Let's begin with the starting design, a 65-residue minibinder against RraB, a gammaproteobacterial inhibitor of ribonuclease E.

The binder started as: MRRRIRERETLVEDRAGREIIERTILYELDNGTILILVEVDGRVWFRLGREENVDIDDYFFLYKQ

The target was: MSGLNQETGPMNQDFPNDETGELLRLMREQGDDLSAARDIDFFLIFDLQDQAKAFAAQASLGPEFRVEVSRYEKTDKWQACLTVHMAPVYAELVMLEKQVGRLGRGFGGESDGWGCAAAE

Backbone model:
Amino acid sequence: MSGLNQETGPMNQDFPNDETGELLRLMREQGDDLSAARDIDFFLIFDLQDQAKAFAAQASLGPEFRVEVSRYEKTDKWQACLTVHMAPVYAELVMLEKQVGRLGRGFGGESDGWGCAAAE
Amino acid sequence: MRRRIRERETLVEDRAGREIIERTILYELDNGTILILVEVDGRVWFRLGREENVDIDDYFFLYKQ
Repeated sequence: MSGLNQETGPMNQDFPNDETGELLRLMREQGDDLSAARDIDFFLIFDLQDQAKAFAAQASLGPEFRVEVSRYEKTDKWQACLTVHMAPVYAELVMLEKQVGRLGRGFGGESDGWGCAAAE
Repeated sequence: MRRRIRERETLVEDRAGREIIERTILYELDNGTILILVEVDGRVWFRLGREENVDIDDYFFLYKQ
């Protein structure tokens, strides 16, 4: 009756075959605890400093968001880094990426990925 | 599927002027997206981005507190 073993738990769960899923796989392979909350950064790129600053002002009205603007030295552009403290759960990452991307496009920007440190 | 396309170790300075070793690994996905793994002073950092040749110094300084 009980001779069948089924895999369970987050470490056995496969991720979708997209860029966010691939980064989560890489993190898991490096031993990161994907259930642990940490600061997750969402990056946006703007042509003009004033666009990035306007985005940051609007996004900072959300109390869970910390937003920092900086010069993107590789190109003559401006970066906004929006930080949320959360576990890197696939569905939540995709949802926030879309939400933050829509807001950024309203100020003339575009998404440039996400990142985080390994959990402590 | 990801393919490792670059590994490097460099000496970098933190804000206190100390030299530390930064190890960076870049992977390329089938659609051209770049995944970045950076290890510095025992800490590991991850990112994905759409640009080739991501400026690691910008990303490292953003994560230094």

All the structures and outcomes here were computer predictions, with no experimental check.

The binder's fourth strand paired with a target strand, its V44, F46 and L48 making backbone hydrogen bonds to target A118, C116 and W114. Beside that seam, binder Y27, L35, L37 and F46 covered a target helix bearing L23, L26, M27 and Q30. Around the edges, binder arginines reached acidic side chains on the target.

## Mutant 1: L35E, F46I, R47W

Binder L35 and F46 had rested against the target helix, while R47 formed a salt bridge with target D112. Together, these substitutions greatly weakened predicted binding, so the starting design remained the current lead. E35 put a negative charge beside target E22 and two leucines, I46 no longer reached target Q30 or A118, and W47 gave up the salt bridge. Any of these could have contributed.

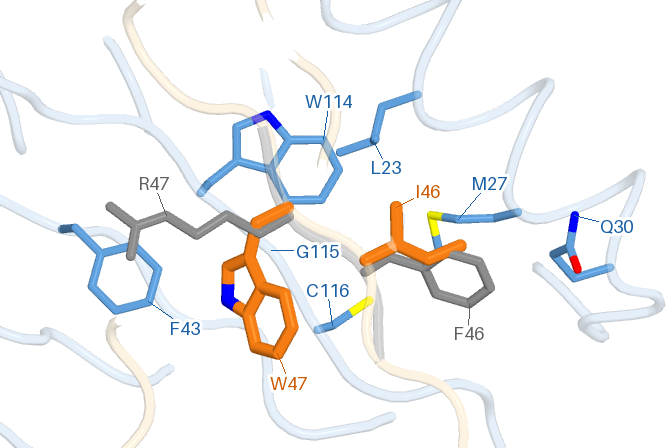
F46I and R47W, with old side chains gray, new ones orange and target residues, including L23, M27 and F43, blue. These views use one predicted model apiece and draw its polar contacts as dashes; the text counts only contacts that most of the models share.

## Mutant 2: L29T, G49K, L62P

On the binder's second strand, L29 had touched target E19 and E22; G49 on the fourth only grazed target D112, as loop residue L62 did target F43. The way I saw it, this was a predicted gain for binding, and all three substitutions went forward in the current lead. T29 kept the same neighbors and P62 made no lasting contact. K49 hydrogen-bonded to target Y72 and formed salt bridges with E73 and D112, making it the likeliest contributor, though it was not tested alone.

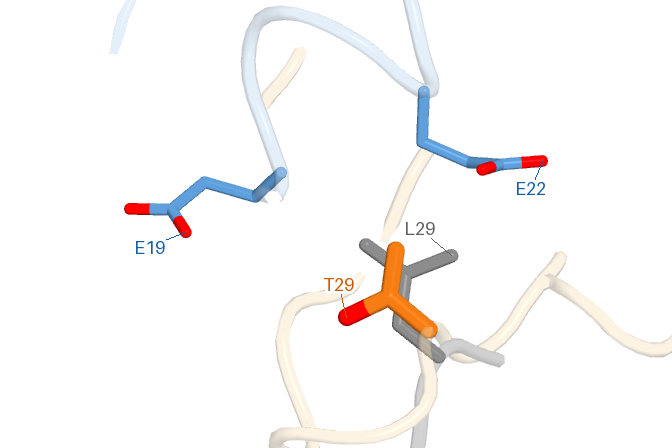
L29T beside target E19 and E22.

## Mutant 3: L35F, L37K

On the binder's third strand, L35 had lain against target E22 and L23, and L37 against L26 and Q30. Checked in silico, the pair looked like a downgrade. F35 added target L26, K37 left it and hydrogen-bonded to Q30, and binder R2 lost its salt bridge to target E22. Extra bulk or charge may have suited this partly hydrophobic surface poorly.

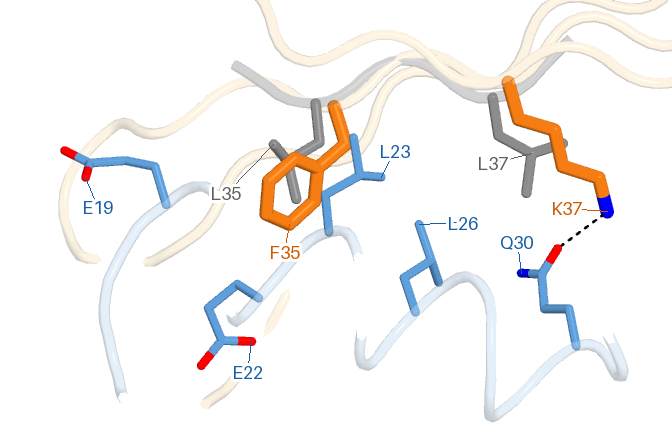
L35F and L37K with target E22, L23, L26 and Q30.

## Mutant 4: D58N, Y63F

In the binder's tail, D58 had paired with target K74, and Y63 had hydrogen-bonded to target D41, G115 and C116. The substitutions left predicted binding essentially unchanged and were set aside. N58 hydrogen-bonded to K74, while F63 kept the ring's packing without its hydrogen bonds, suggesting those bonds added little.

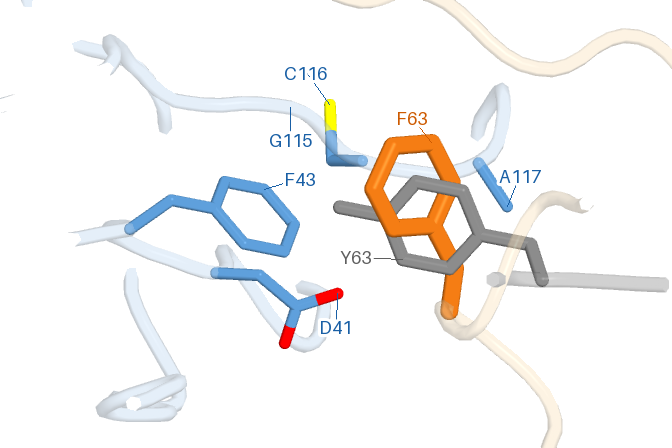
Y63F near target D41, G115 and C116.

## Mutant 5: T29I, F46L, E51N

Binder T29 had touched target E19 and E22, F46 had spanned the helix and target A118, and E51 had a backbone hydrogen bond with target D112. I read the prediction as a non-event for binding. I29 and N51 preserved their contacts. L46 lost target Q30 and A118 but kept L23, L26, M27 and the strand pairing, which apparently sufficed.

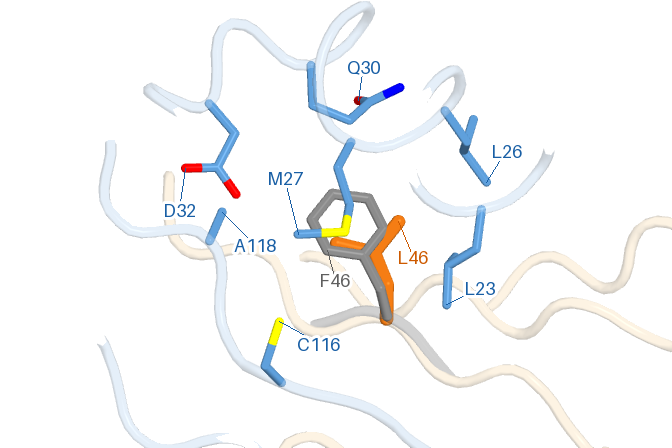
F46L among target L23, L26, M27 and Q30.

## Mutant 6: R47F, K49T

Binder R47 and K49 had both formed salt bridges with target D112, and K49 another with E73. On the computer, this looked like a wash. F47 lay against target F43 and G115, and T49 hydrogen-bonded to D112. Either these contacts compensated, or the salt bridges mattered less than they had seemed to.

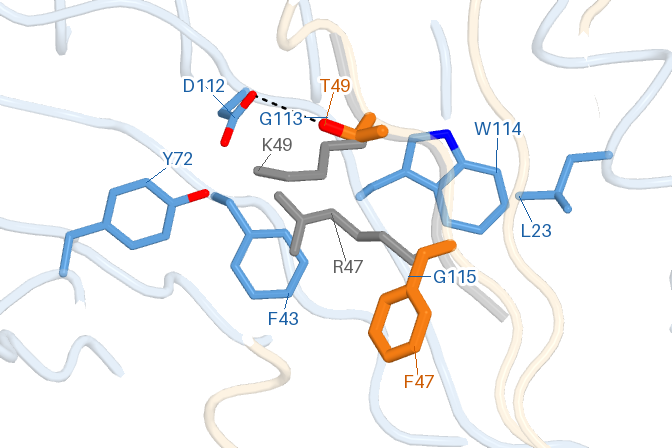
R47F and K49T with target F43, Y72, D112 and G115.

## Mutant 7: R47Y, Y63I

Binder R47 had contacted target F43 and D112, while Y63 covered D41, G115 and C116. Modelled binding stayed about where it was. Y47 settled against target F43 and G115, I63 had no stable partner, and binder K64 paired with target D41. The ring at position 63 seemed dispensable here.

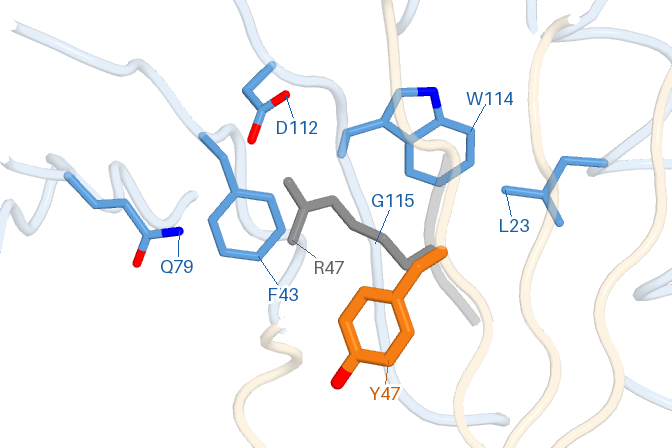
R47Y near target F43, D112 and G115.

## Mutant 8: F46T, E51Y, Y59R

Binder F46 had spread across the target helix, E51 had bonded to target D112, and Y59 had brushed target E73. To my eye, the computed result was neither gain nor loss. T46 retained only target M27 and the backbone bond to C116. However, Y51 reached target Y72 and K77, and R59 engaged E73, perhaps offsetting the lost packing.

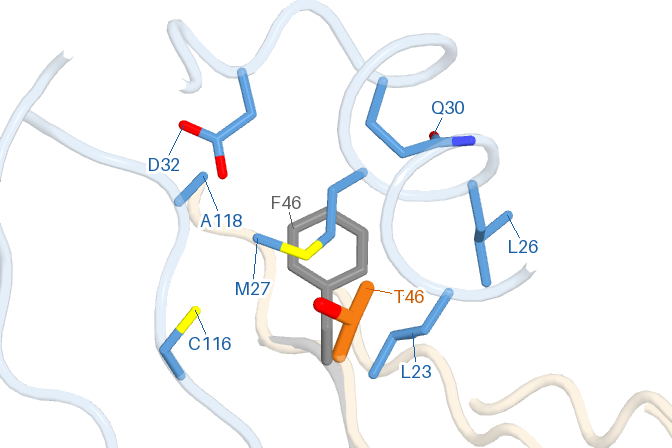
F46T with target L23, M27 and C116.

## Mutant 9: T33M, E51D

Binder T33, on the third strand, had leaned on target E19, and loop residue E51 had its backbone bond with target D112. In silico, the mutant looked level with the current lead. M33 still touched E19, while D51 added target I45 and Y72. Binder Y63 lost some packing, so small changes may have cancelled out.

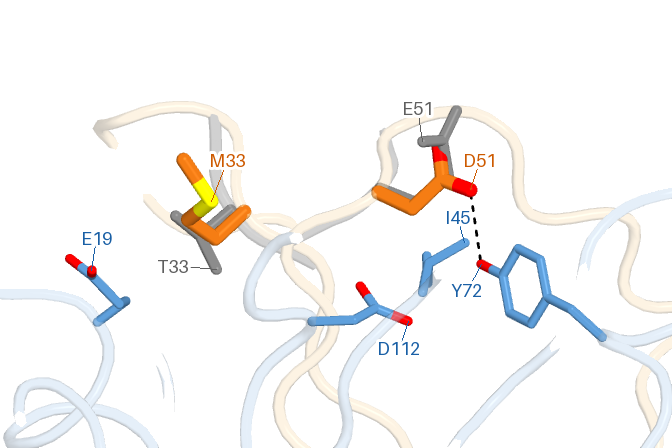
E51D and T33M with target E19, I45, Y72 and D112.

## Mutant 10: L35A, Y63R

Binder L35 had sat against target E22 and L23, and Y63 against D41, G115 and C116. These substitutions weakened predicted binding. A35 scarcely reached L23, and R63 found no regular partner. Since losing the tyrosine's contacts had been tolerated before, I suspected the shortened side chain at 35.

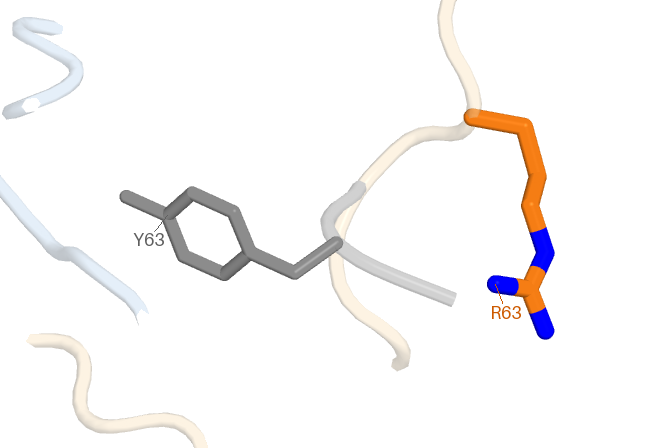
Y63R, with the old binder overlaid on the new pose.

## Mutant 11: L48F, P62D

Binder L48 had touched target E19 and W114, whereas P62 had no consistent contact. As I saw it, predicted binding hardly moved. F48 kept the backbone pairing and added target L23 and G113, D62 stayed unengaged, and binder R2 lost target E22. There seemed to be room for a ring at 48, without a clear benefit.

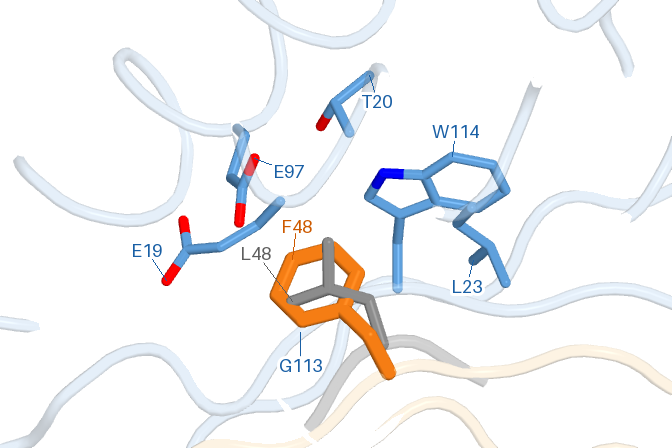
L48F among target E19, L23, G113 and W114.

## Mutant 12: Y27A, L37F, F46L

Binder Y27, L37 and F46 had all converged on target L26. The computed result looked like a severe downgrade. A27 lost contact, F37 touched only target Q30, and binder M1 and R2 let go of target E22. L46 still reached L26 and had been tolerated earlier, so the changes at 27 and 37, or the combination, were the likelier cause.

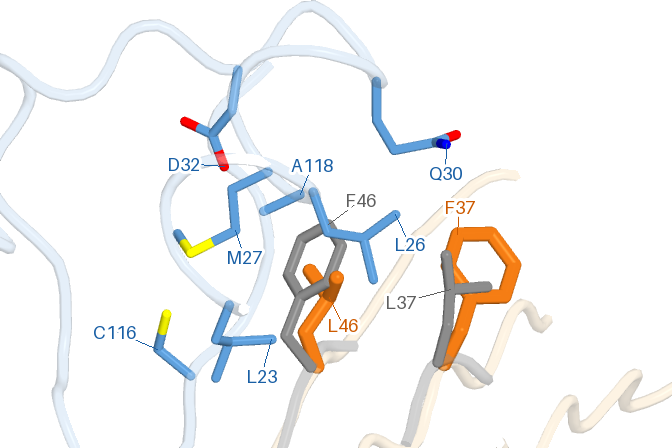
F46L and L37F with target L23, L26, M27 and Q30.

## Mutant 13: L35A, Y63L

Binder L35 had contacted target E22 and L23, and Y63 the patch around target G115. The pair reduced predicted binding to the target. A35 only skimmed L23, and L63 had no lasting contact. As in mutant 10, poorer coverage of the helix was a plausible reason.

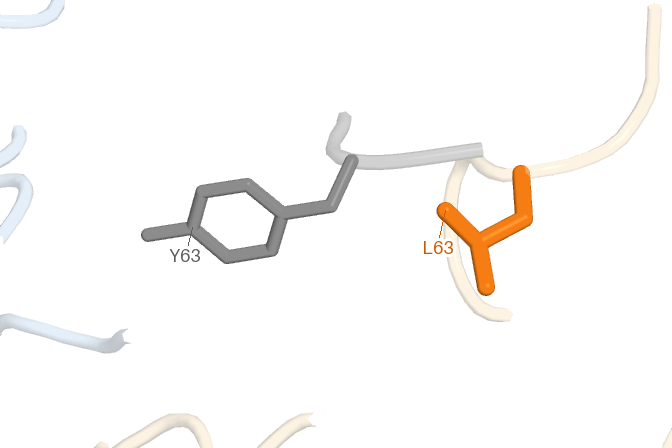
Y63L, with the old binder superimposed on the new pose.

## Mutant 14: M1F, L35F

Binder M1 had made a backbone hydrogen bond with target E22, which L35 touched along with L23. I took the result as a predicted loss for binding. F1 kept its bond and F35 added target E19, but binder T29 slipped off target E22, and binder F46 off target L26. The larger ring at 35 may have disturbed its neighbors' fit.

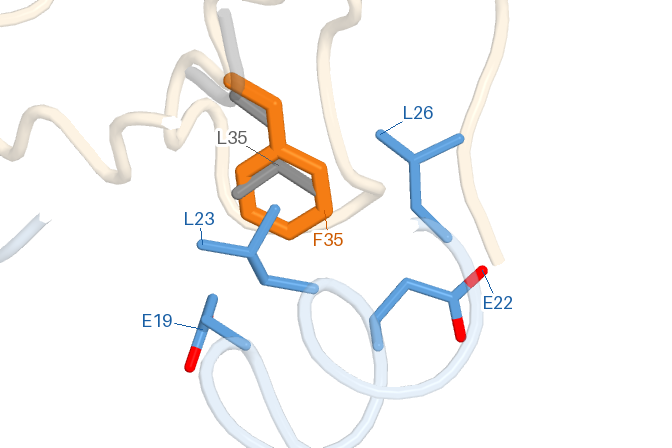
L35F beside target E19, E22, L23 and L26.

## Mutant 15: V38I, K49A, E51T

Binder V38 had no regular target partner, K49 had engaged target Y72, E73 and D112, and E51 had also bonded to D112. Checked computationally, this looked like a wash. I38 stayed uninvolved and A49 only grazed D112, while T51 gained a hydrogen bond to it. That may have compensated, but the lysine was evidently replaceable.

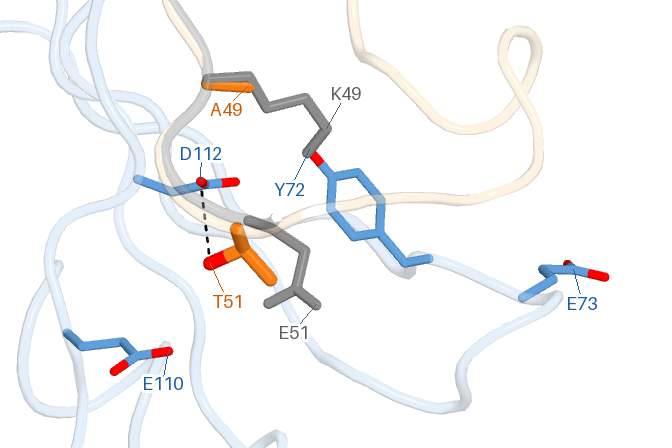
E51T and K49A with target Y72, E73 and D112.

## Mutant 16: R47N, D58N

Binder R47 and D58 had formed salt bridges with target D112 and K74, respectively. Replacing both left expected binding about the same. N47 made only glancing contacts around target F43, and N58 held none, again suggesting that these charge pairs carried little weight.

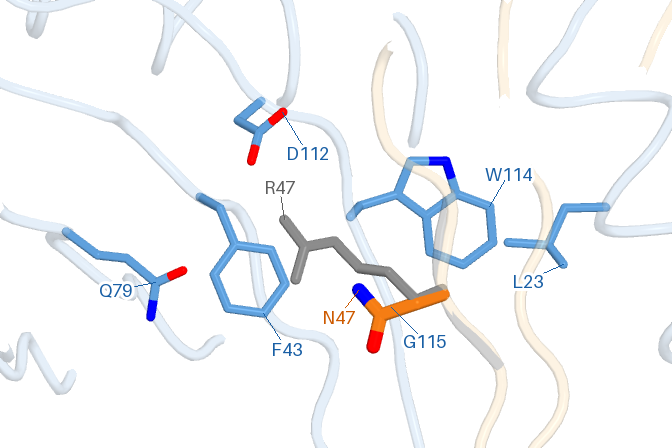
R47N near target F43, D112, W114 and G115.

## Mutant 17: A16K, F61G

Binder A16 and F61 had both sat in loops without sustained target contact. By my reading, this was a gain in predicted binding, and the mutant became the current lead. Neither K16 nor G61 engaged the target either. Binder R50 picked up target G113, while binder D58 and Y63 lost packing. The contacts did not explain the improvement.

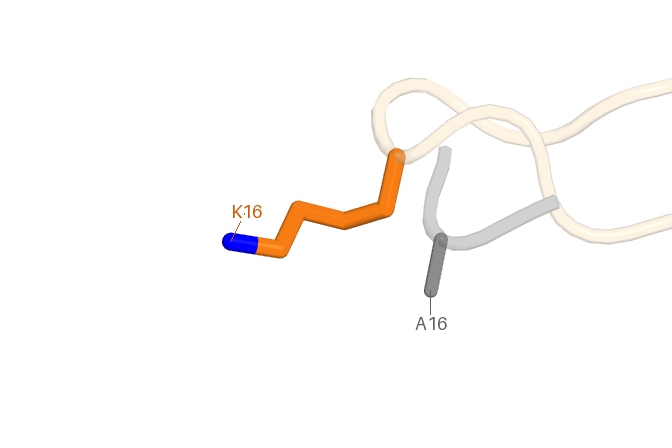
A16K, with no target residue near enough to draw.

## Mutant 18: M1G, R2Y, T33S

Binder M1 had bonded to target E22, R2 had formed salt bridges with target E22 and E29, and T33 had touched target E19. In silico, this looked like a step down. G1 kept the backbone bond, and S33 added a hydrogen bond to E19. Y2 retained the packing and hydrogen-bonded to E29 but lacked both salt bridges, plausibly the main cost.

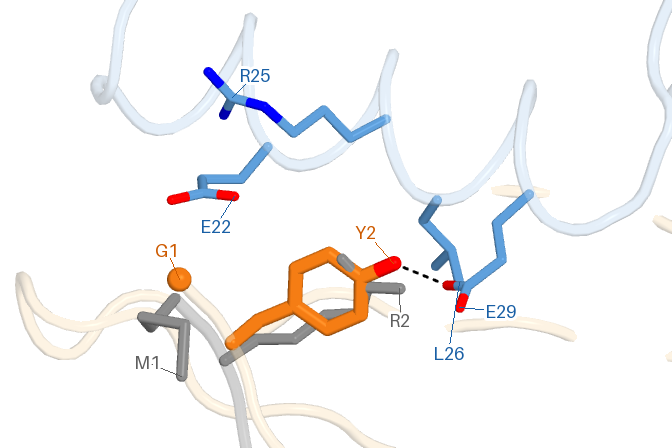
R2Y and M1G with target E22, R25, L26 and E29.

## What the target wanted

The best design overall was mutant 17, carrying L29T, G49K and L62P along with A16K and F61G.

Its sequence was: MRRRIRERETLVEDRKGREIIERTILYETDNGTILILVEVDGRVWFRLKREENVDIDDYFGPYKQ

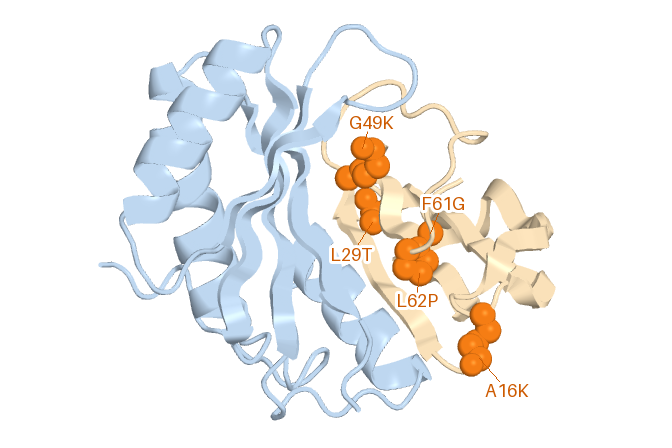
The final complex, with the target pale blue, the binder pale orange and side chains that differ from the start as orange spheres.

The predictions favored a binder that paired its backbone at 44, 46 and 48 with the target strand while covering the helix around target L23 and L26. That meant keeping leucine at binder position 35, along with Y27 and L37. Every mutant that made 35 smaller, aromatic or acidic fared worse, although each carried other substitutions too. Binder position 46 kept phenylalanine but could accept leucine or threonine in some combinations, and 48 accepted leucine or phenylalanine.

At the rim, the predictions appeared to favor binder R2 facing target E22 and E29, and the best design also placed R50 by target E19 and E97. Binder positions 47, 49, 51 and 58 tolerated varied chemistry, and extra contacts there did not reliably help. What the predictions argued against was adding charge or bulk at 35 and 37, or trimming the side chains at 27 and 35 that covered the target's leucines.